Minibinder design against a putative glycosyl transferase

The target is a putative glycosyl transferase from Enterobacteriaceae.

Target sequence: MPSKLTNILAVGGNAVITAEAHTELGQLCETFPGIAVCVEPESVEALVAGIRQALLLPKHNTVAREYAERTLDKENVLRQFINDIRG

Starting binder sequence: SEAAEIAAVEALAERVEKALEELIEEMRESGAQRVILIYHDAMSKEKHPSVKRVYAEKMERIEDKFNAANQ

Modelled complex:
């Protein structure tokens, strides 16, 4: 998961993701409907439509926020574990 | 051919960049500054690795430019 995307989700932002269904990000979009606006890659028209759609959504994306909170908890647990070893 | 596919990717990237520049201006004029990330995944088609890499590099640069304009 790219850190830029995780940060956008964490603030409840509406991301526009270009990804094919079989990829990690495509699977994310299918597993959590509403997490982001997901569009086919290699299409200017699909990307523009996706961005315009995202601009019409509520400013706060609760699906995205809740997903990121769960993901950040896992990352924080790992970071804490690493820090404990070093410490 | 690989060369023709690379040229198509370059043309696509130029079209994307121009379209996004227009959207950025619309967002500025409307006063609607939103945190929107464009994130592209790699091409999953059976294309040469060099074509897929050119696509990824160009889209990542466009993504960075667009996202910076929203800050």
């Amino acid at each position: 998961m790219p850190s830029k995307l995780t940060n956008i989700l964490a603030v409840g932002g509406n991301a526009v993701i270009t990804a094919e269904a079989h990829t990690e990000l495509g699977q994310l979009c299918e597993t959590f409907p509403g997490i982001a606006v997901c569009v086919e890659p290699e299409s200017v028209e699909a990307l523009v439509a996706g961005i315009r759609q995202a601009l019409l959504l509520p400013k706060h994306n609760t699906v995205a926020r809740e997903y990121a909170e769960r993901t950040l908890d896992k990352e924080n647990v790992l970071r804490q574990f690493i820090n404990d070893i070093r410490g | 051919s690989e060369a023709a596919e690379i040229a198509a990717v370059e043309a696509l990237a130029e079209r994307v960049e121009k379209a996004l520049e227009e959207l950025i201006e619309e967002m500025r004029e409307s006063g609607a500054q939103r945190v929107i990330l464009i994130y592209h995944d790699a091409m999953s088609k059976e294309k040469h690795p060099s074509v897929k890499r050119v696509y990824a590099e160009k889209m990542e640069r466009i993504e960075d430019k667009f996202n910076a304009a929203n800050q």

All structures and binding effects here are computed, not measured.

Should the binder carry Y39I, its predicted affinity for the target rises. On the binder's strand, Tyr39 grazes target Val16 and Thr18, and Ile39 grazes only Thr18. The gains lie elsewhere: binder Gln33 hydrogen-bonds to target Asn14 and the Leu55 backbone, and binder Ile36 meets target Lys4. Isoleucine favors strands and may help seat this one. This candidate becomes the working design.

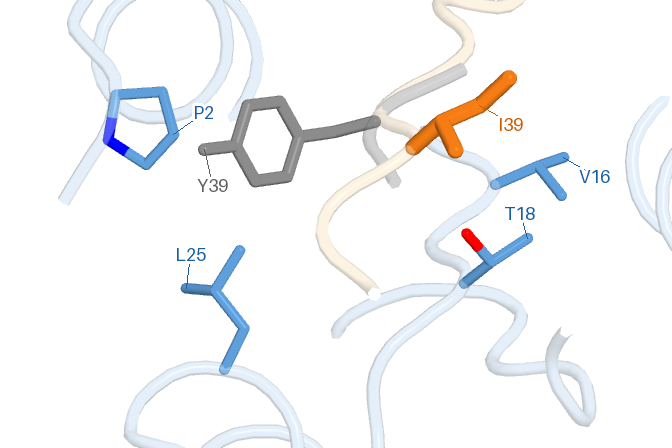
Y39I near target Pro2, Val16, Thr18 and Leu25, with the old side chain gray, the new one orange and target residues blue. These views use one predicted model apiece and draw its polar contacts as dashes; only those that persist from model to model count as bonds in the text.

In terms of predicted binding, E26K+F66Y is a large step backward from the working design. On the binder's first helix, Glu26 forms a salt bridge with target Arg52, whereas lysine puts a like charge beside it. On the second helix, both Phe66 and Tyr66 rest against target Ile51. Repulsion is a plausible cause, though neither swap is isolated.

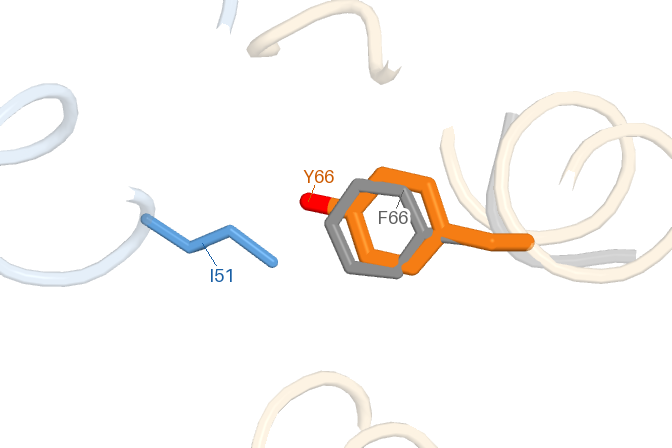
F66Y beside target Ile51.

Should I38M+F66L be made, recognition of the target is expected to deteriorate sharply. Ile38, on the binder's strand, nestles against target Lys4, Leu5 and Ile17 and shares backbone hydrogen bonds with Val16 and Thr18. Methionine trades Ile17 for target Ile8 and loses the Thr18 bond, while binder Leu66 still meets target Ile51. Weaker strand pairing, the missing aromatic ring, or both may be responsible.

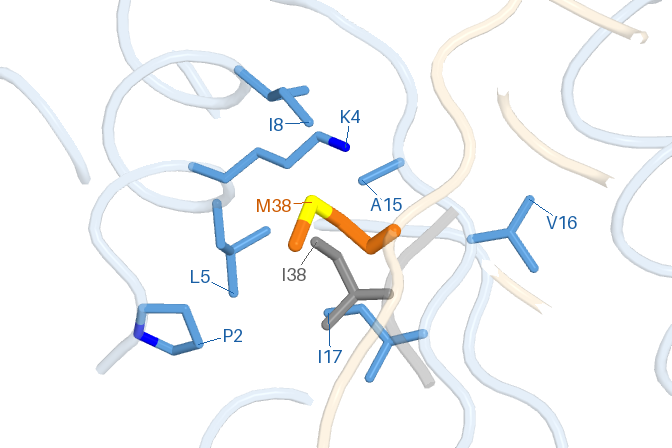
I38M among target Lys4, Leu5, Ile8, Val16 and Ile17.

Computationally, the candidate carrying E26Q+Y55F binds less well than the working design. Binder Gln26 reduces the salt bridge with target Arg52 to a hydrogen bond. On the binder's second helix, Phe55 lies against target Glu42 as tyrosine does, but lacks the hydroxyl. Either loss could matter beside these charged residues.

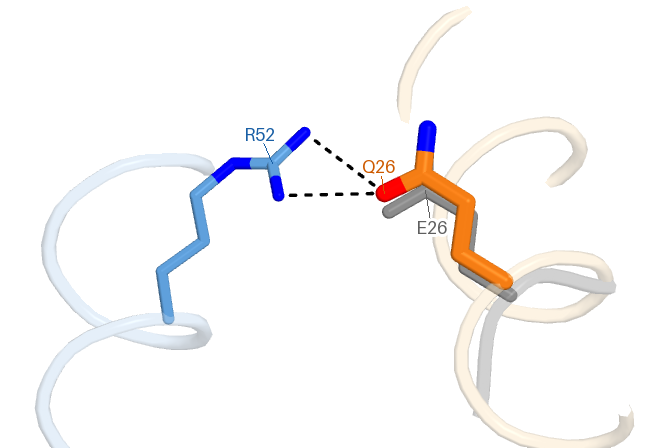
E26Q beside target Arg52.

If L12M is applied to the binder, predicted binding goes down. Both side chains reach target Glu42 from the first helix. Nearby, binder Val16 gains contact with target Val44 while binder Leu20 loses target Leu47, suggesting that the longer, more flexible methionine alters how the helix sits.

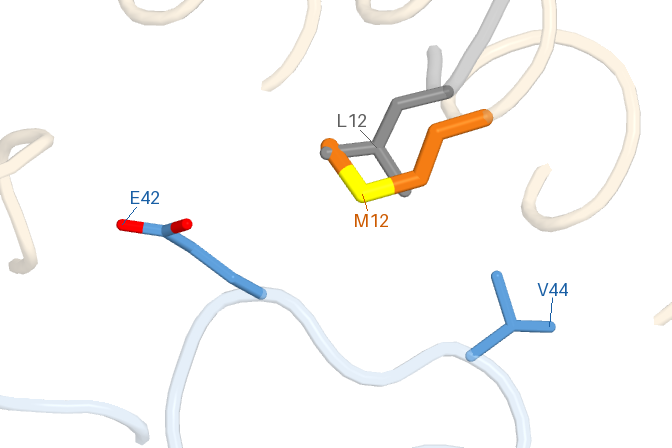
L12M near target Glu42 and Val44.

Checked in silico, M43N looks like a wash. In a binder loop, Met43 leans on target Glu42, and asparagine hydrogen-bonds to it instead. One interaction seems to stand in for the other, and the swap is not kept.

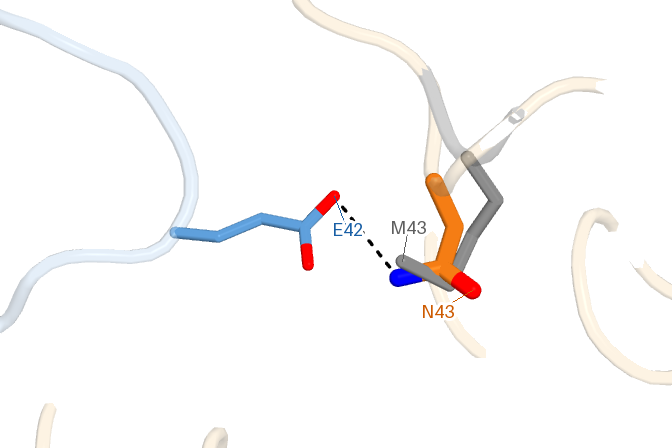
M43N beside target Glu42.

Should the binder carry E63S, its affinity is predicted to fall. Glu63, on the binder's second helix, forms a salt bridge with target Lys4, while the short, neutral serine makes no lasting contact. The binder also shifts, bringing its Arg34 against target Ala54, Leu55 and Leu57, which apparently fails to make up for the lost charge pair.

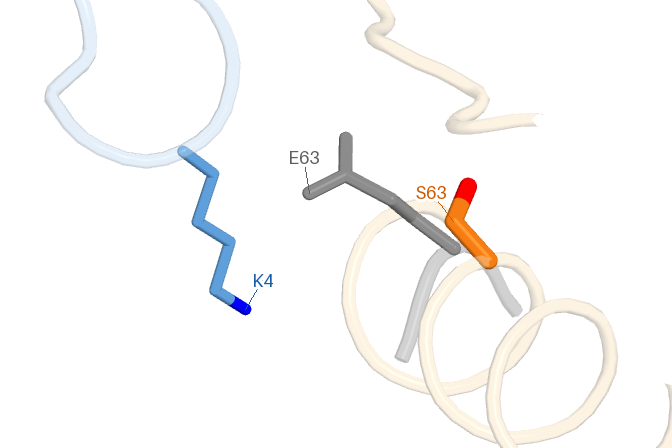
E63S near target Lys4.

For modelled binding, I38F is a step backward. The ring keeps isoleucine's side-chain contacts and adds target Pro2, but binder residues 38 and 40 both lose their backbone hydrogen bonds with target Thr18. As with methionine, replacing the branched isoleucine appears to loosen the strand pairing.

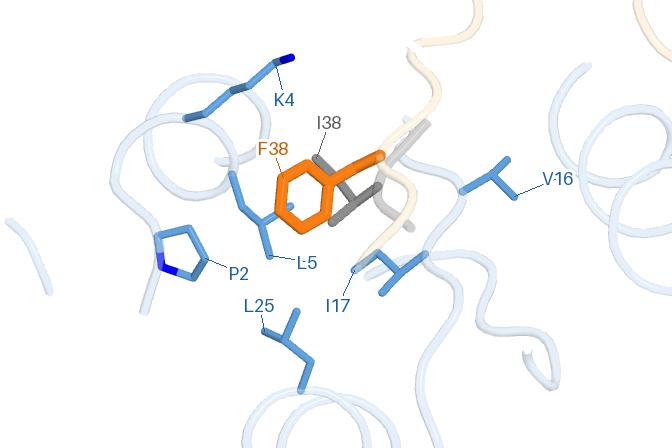
I38F among target Pro2, Lys4, Leu5, Val16 and Ile17.

Should L12V be made, predicted recognition deteriorates greatly. Binder Leu12 rests against target Glu42, but the shorter valine only skims target Val44. Binder Leu20 again loses target Leu47. With both a longer and a shorter residue faring worse, leucine seems to have the shape this spot needs.

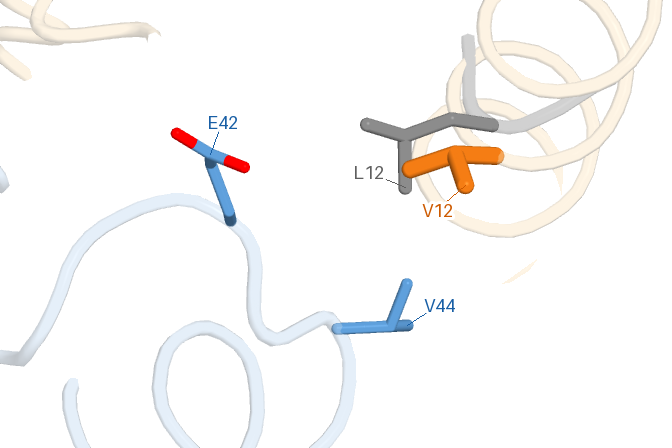
L12V near target Glu42 and Val44.

Computationally, the candidate carrying R15I binds far less well than the working design. Arginine and isoleucine both lie against target Val44 from the binder's first helix, but the swap costs binder Leu12 its contact with target Glu42. Branching close to the backbone may suit this helix less than arginine's long, flexible stem.

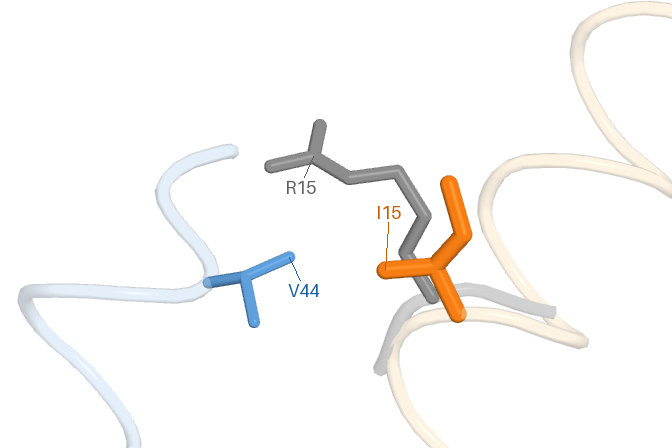
R15I beside target Val44.

If I39Y+M43S is applied, binding is expected to go down. Binder Tyr39 brushes target Thr18 much as isoleucine does. Binder Ser43 replaces methionine's packing against target Glu42 with a hydrogen bond, and binder Lys47 gains a salt bridge to the same glutamate. Undoing the helpful Y39I probably contributes, though serine's own effect is unknown.

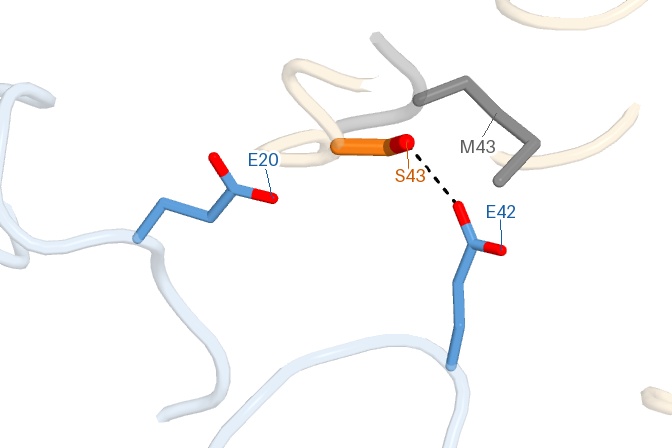
M43S near target Glu20 and Glu42, with the old binder superimposed on the new pose.

Checked in silico, A19L looks like a major downgrade. On the binder's first helix, Ala19 only grazes target Val44 and Val48, and leucine presses against both. However, binder Leu20 and Leu23 lose target Leu47 and Val48, respectively. The added bulk probably props the helix away from the surface.

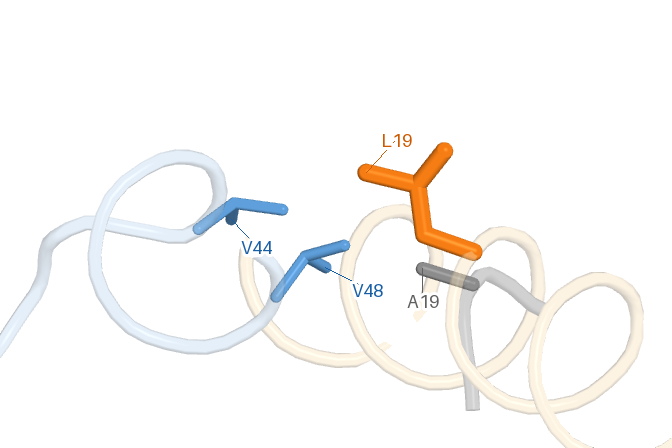
A19L beside target Val44 and Val48.

Should the binder carry R15D, its computed affinity falls. Binder Arg15 lies along target Val44, which aspartate scarcely reaches. A short acidic side chain presumably cannot cover that hydrophobic residue as arginine's stem does.

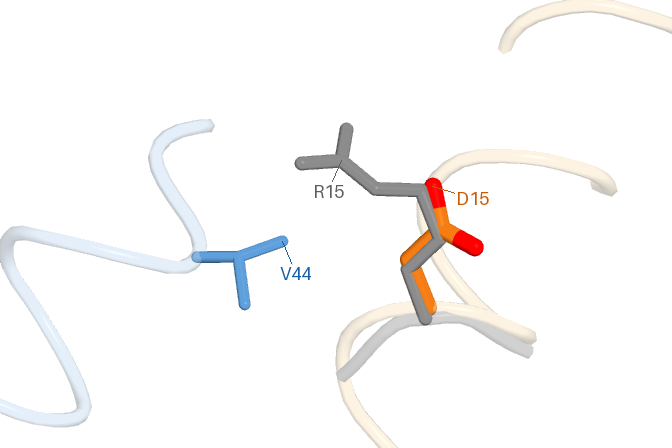
R15D near target Val44.

In terms of predicted binding, I24V+I36G is an improvement over the working design. Position 24, on the binder's first helix, has no persistent target contact either way. On the strand, Gly36 gives up isoleucine's contacts with target Lys4 and Ile8 but keeps the backbone hydrogen bonds to target Asn14 and Val16. The contacts do not explain the gain, and neither swap can be credited alone. Both join the working design.

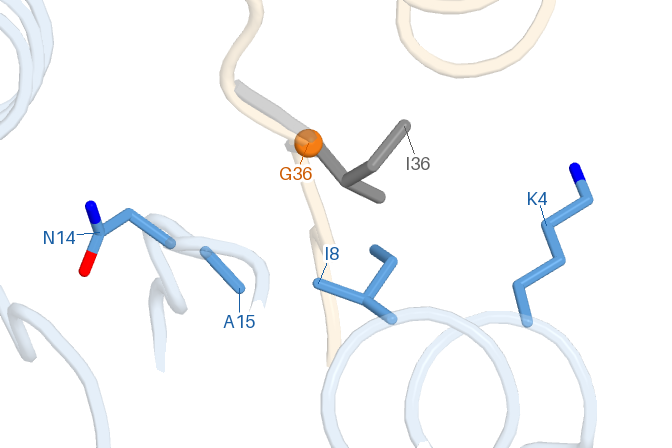
I36G near target Lys4, Ile8, Asn14 and Ala15.

Should M43L+D64R be made, recognition is predicted to stay about the same. Binder Met43 now only brushes target Glu42, and leucine sits more firmly against it. On the binder's second helix, Arg64 forfeits the salt bridge that Asp64 makes with target Lys4. The effects may cancel, or both may be small. Neither swap is kept.

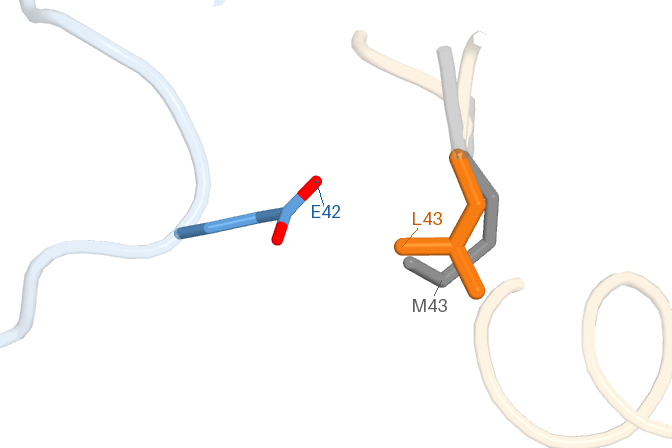
M43L beside target Glu42.

Computationally, the candidate carrying V16M binds better than the working design. From the binder's first helix, Val16 just skims target Val44 and Leu47, whereas methionine settles against Leu47. Its longer, pliable side chain likely fills hydrophobic space that valine leaves open. The swap is carried forward.

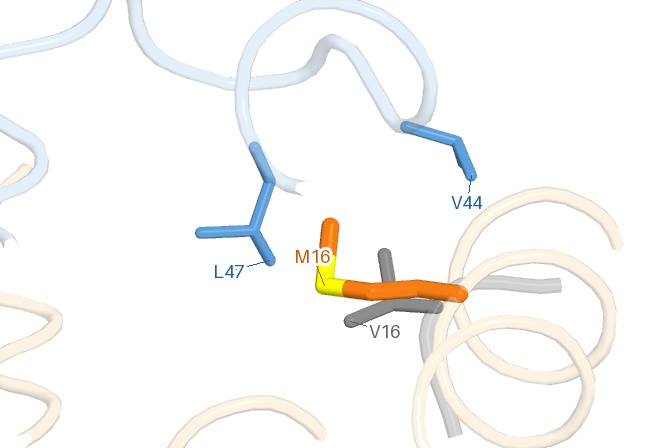
V16M beside target Val44 and Leu47.

If R34K+A68R is applied, predicted binding stays roughly flat. In a binder loop, Arg34 and Lys34 each make only glancing contact with target Asn14, and neither Ala68 nor Arg68 on the binder's second helix engages the target. Both positions seem peripheral, and the working design is unchanged.

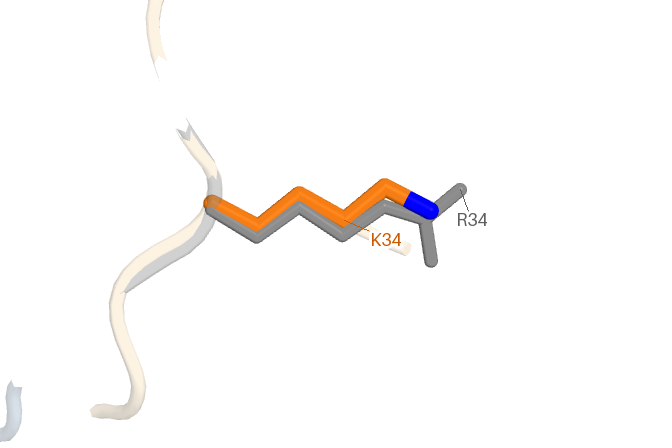
R34K, with no target residue near enough to be drawn.

Checked in silico, G36A+D41P looks like a wash. Binder Ala36 keeps glycine's backbone bonds and adds contacts with target Ile8 and Ala15. In the loop after the strand, binder Asp41 hydrogen-bonds to target Thr18 and touches target Pro41, but sits near the like charge of target Glu42. Proline sheds both the contacts and the repulsion. Gains and losses may balance, and the pair is not adopted.

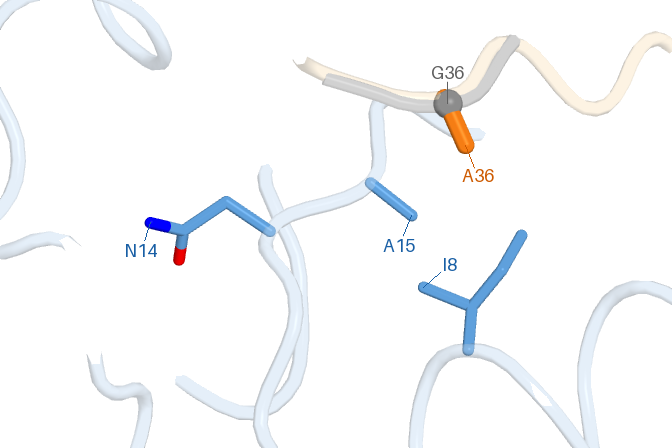
G36A near target Ile8, Asn14 and Ala15.

The best design overall carries V16M+I24V+I36G+Y39I. It is predicted to bind far better than the starting binder, with a confidently modelled interface.

Final binder sequence: SEAAEIAAVEALAERMEKALEELVEEMRESGAQRVGLIIHDAMSKEKHPSVKRVYAEKMERIEDKFNAANQ

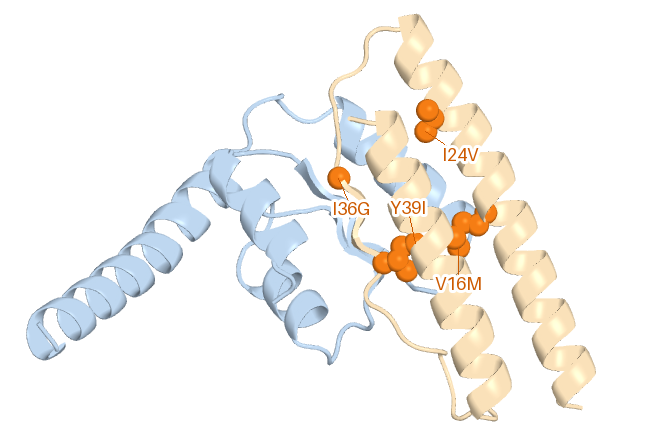
The whole final complex, with the target pale blue, the binder pale orange and side chains that differ from the start as orange spheres.

The predictions favor a binder whose strand pairs with the backbone of target Asn14, Val16 and Thr18. Isoleucine suits binder position 38, where it meets target Lys4, Leu5, Ile8 and Ile17, and it beats tyrosine at 39. A small residue is enough at 36.

Along the binder's first helix, they favor closely fitted side chains: Leu12 against target Glu42, Arg15 over target Val44, Met16 and Leu20 on target Leu47, and a small alanine at 19. Binder Leu23 and Met27, never varied, join Phe66 in covering target Ile51 and Leu55. Acidic residues are favored at binder position 63, facing target Lys4, and probably at 26, facing target Arg52. Binder positions 34, 43 and 68 appear more tolerant.

The predictions argue against removing those two acids, adding bulk at binder position 19, shortening the side chains at 12 or 15, or putting methionine at 12 or a larger residue at 38. A new contact tends not to pay when it loosens the strand pairing or displaces its neighbors on the helix.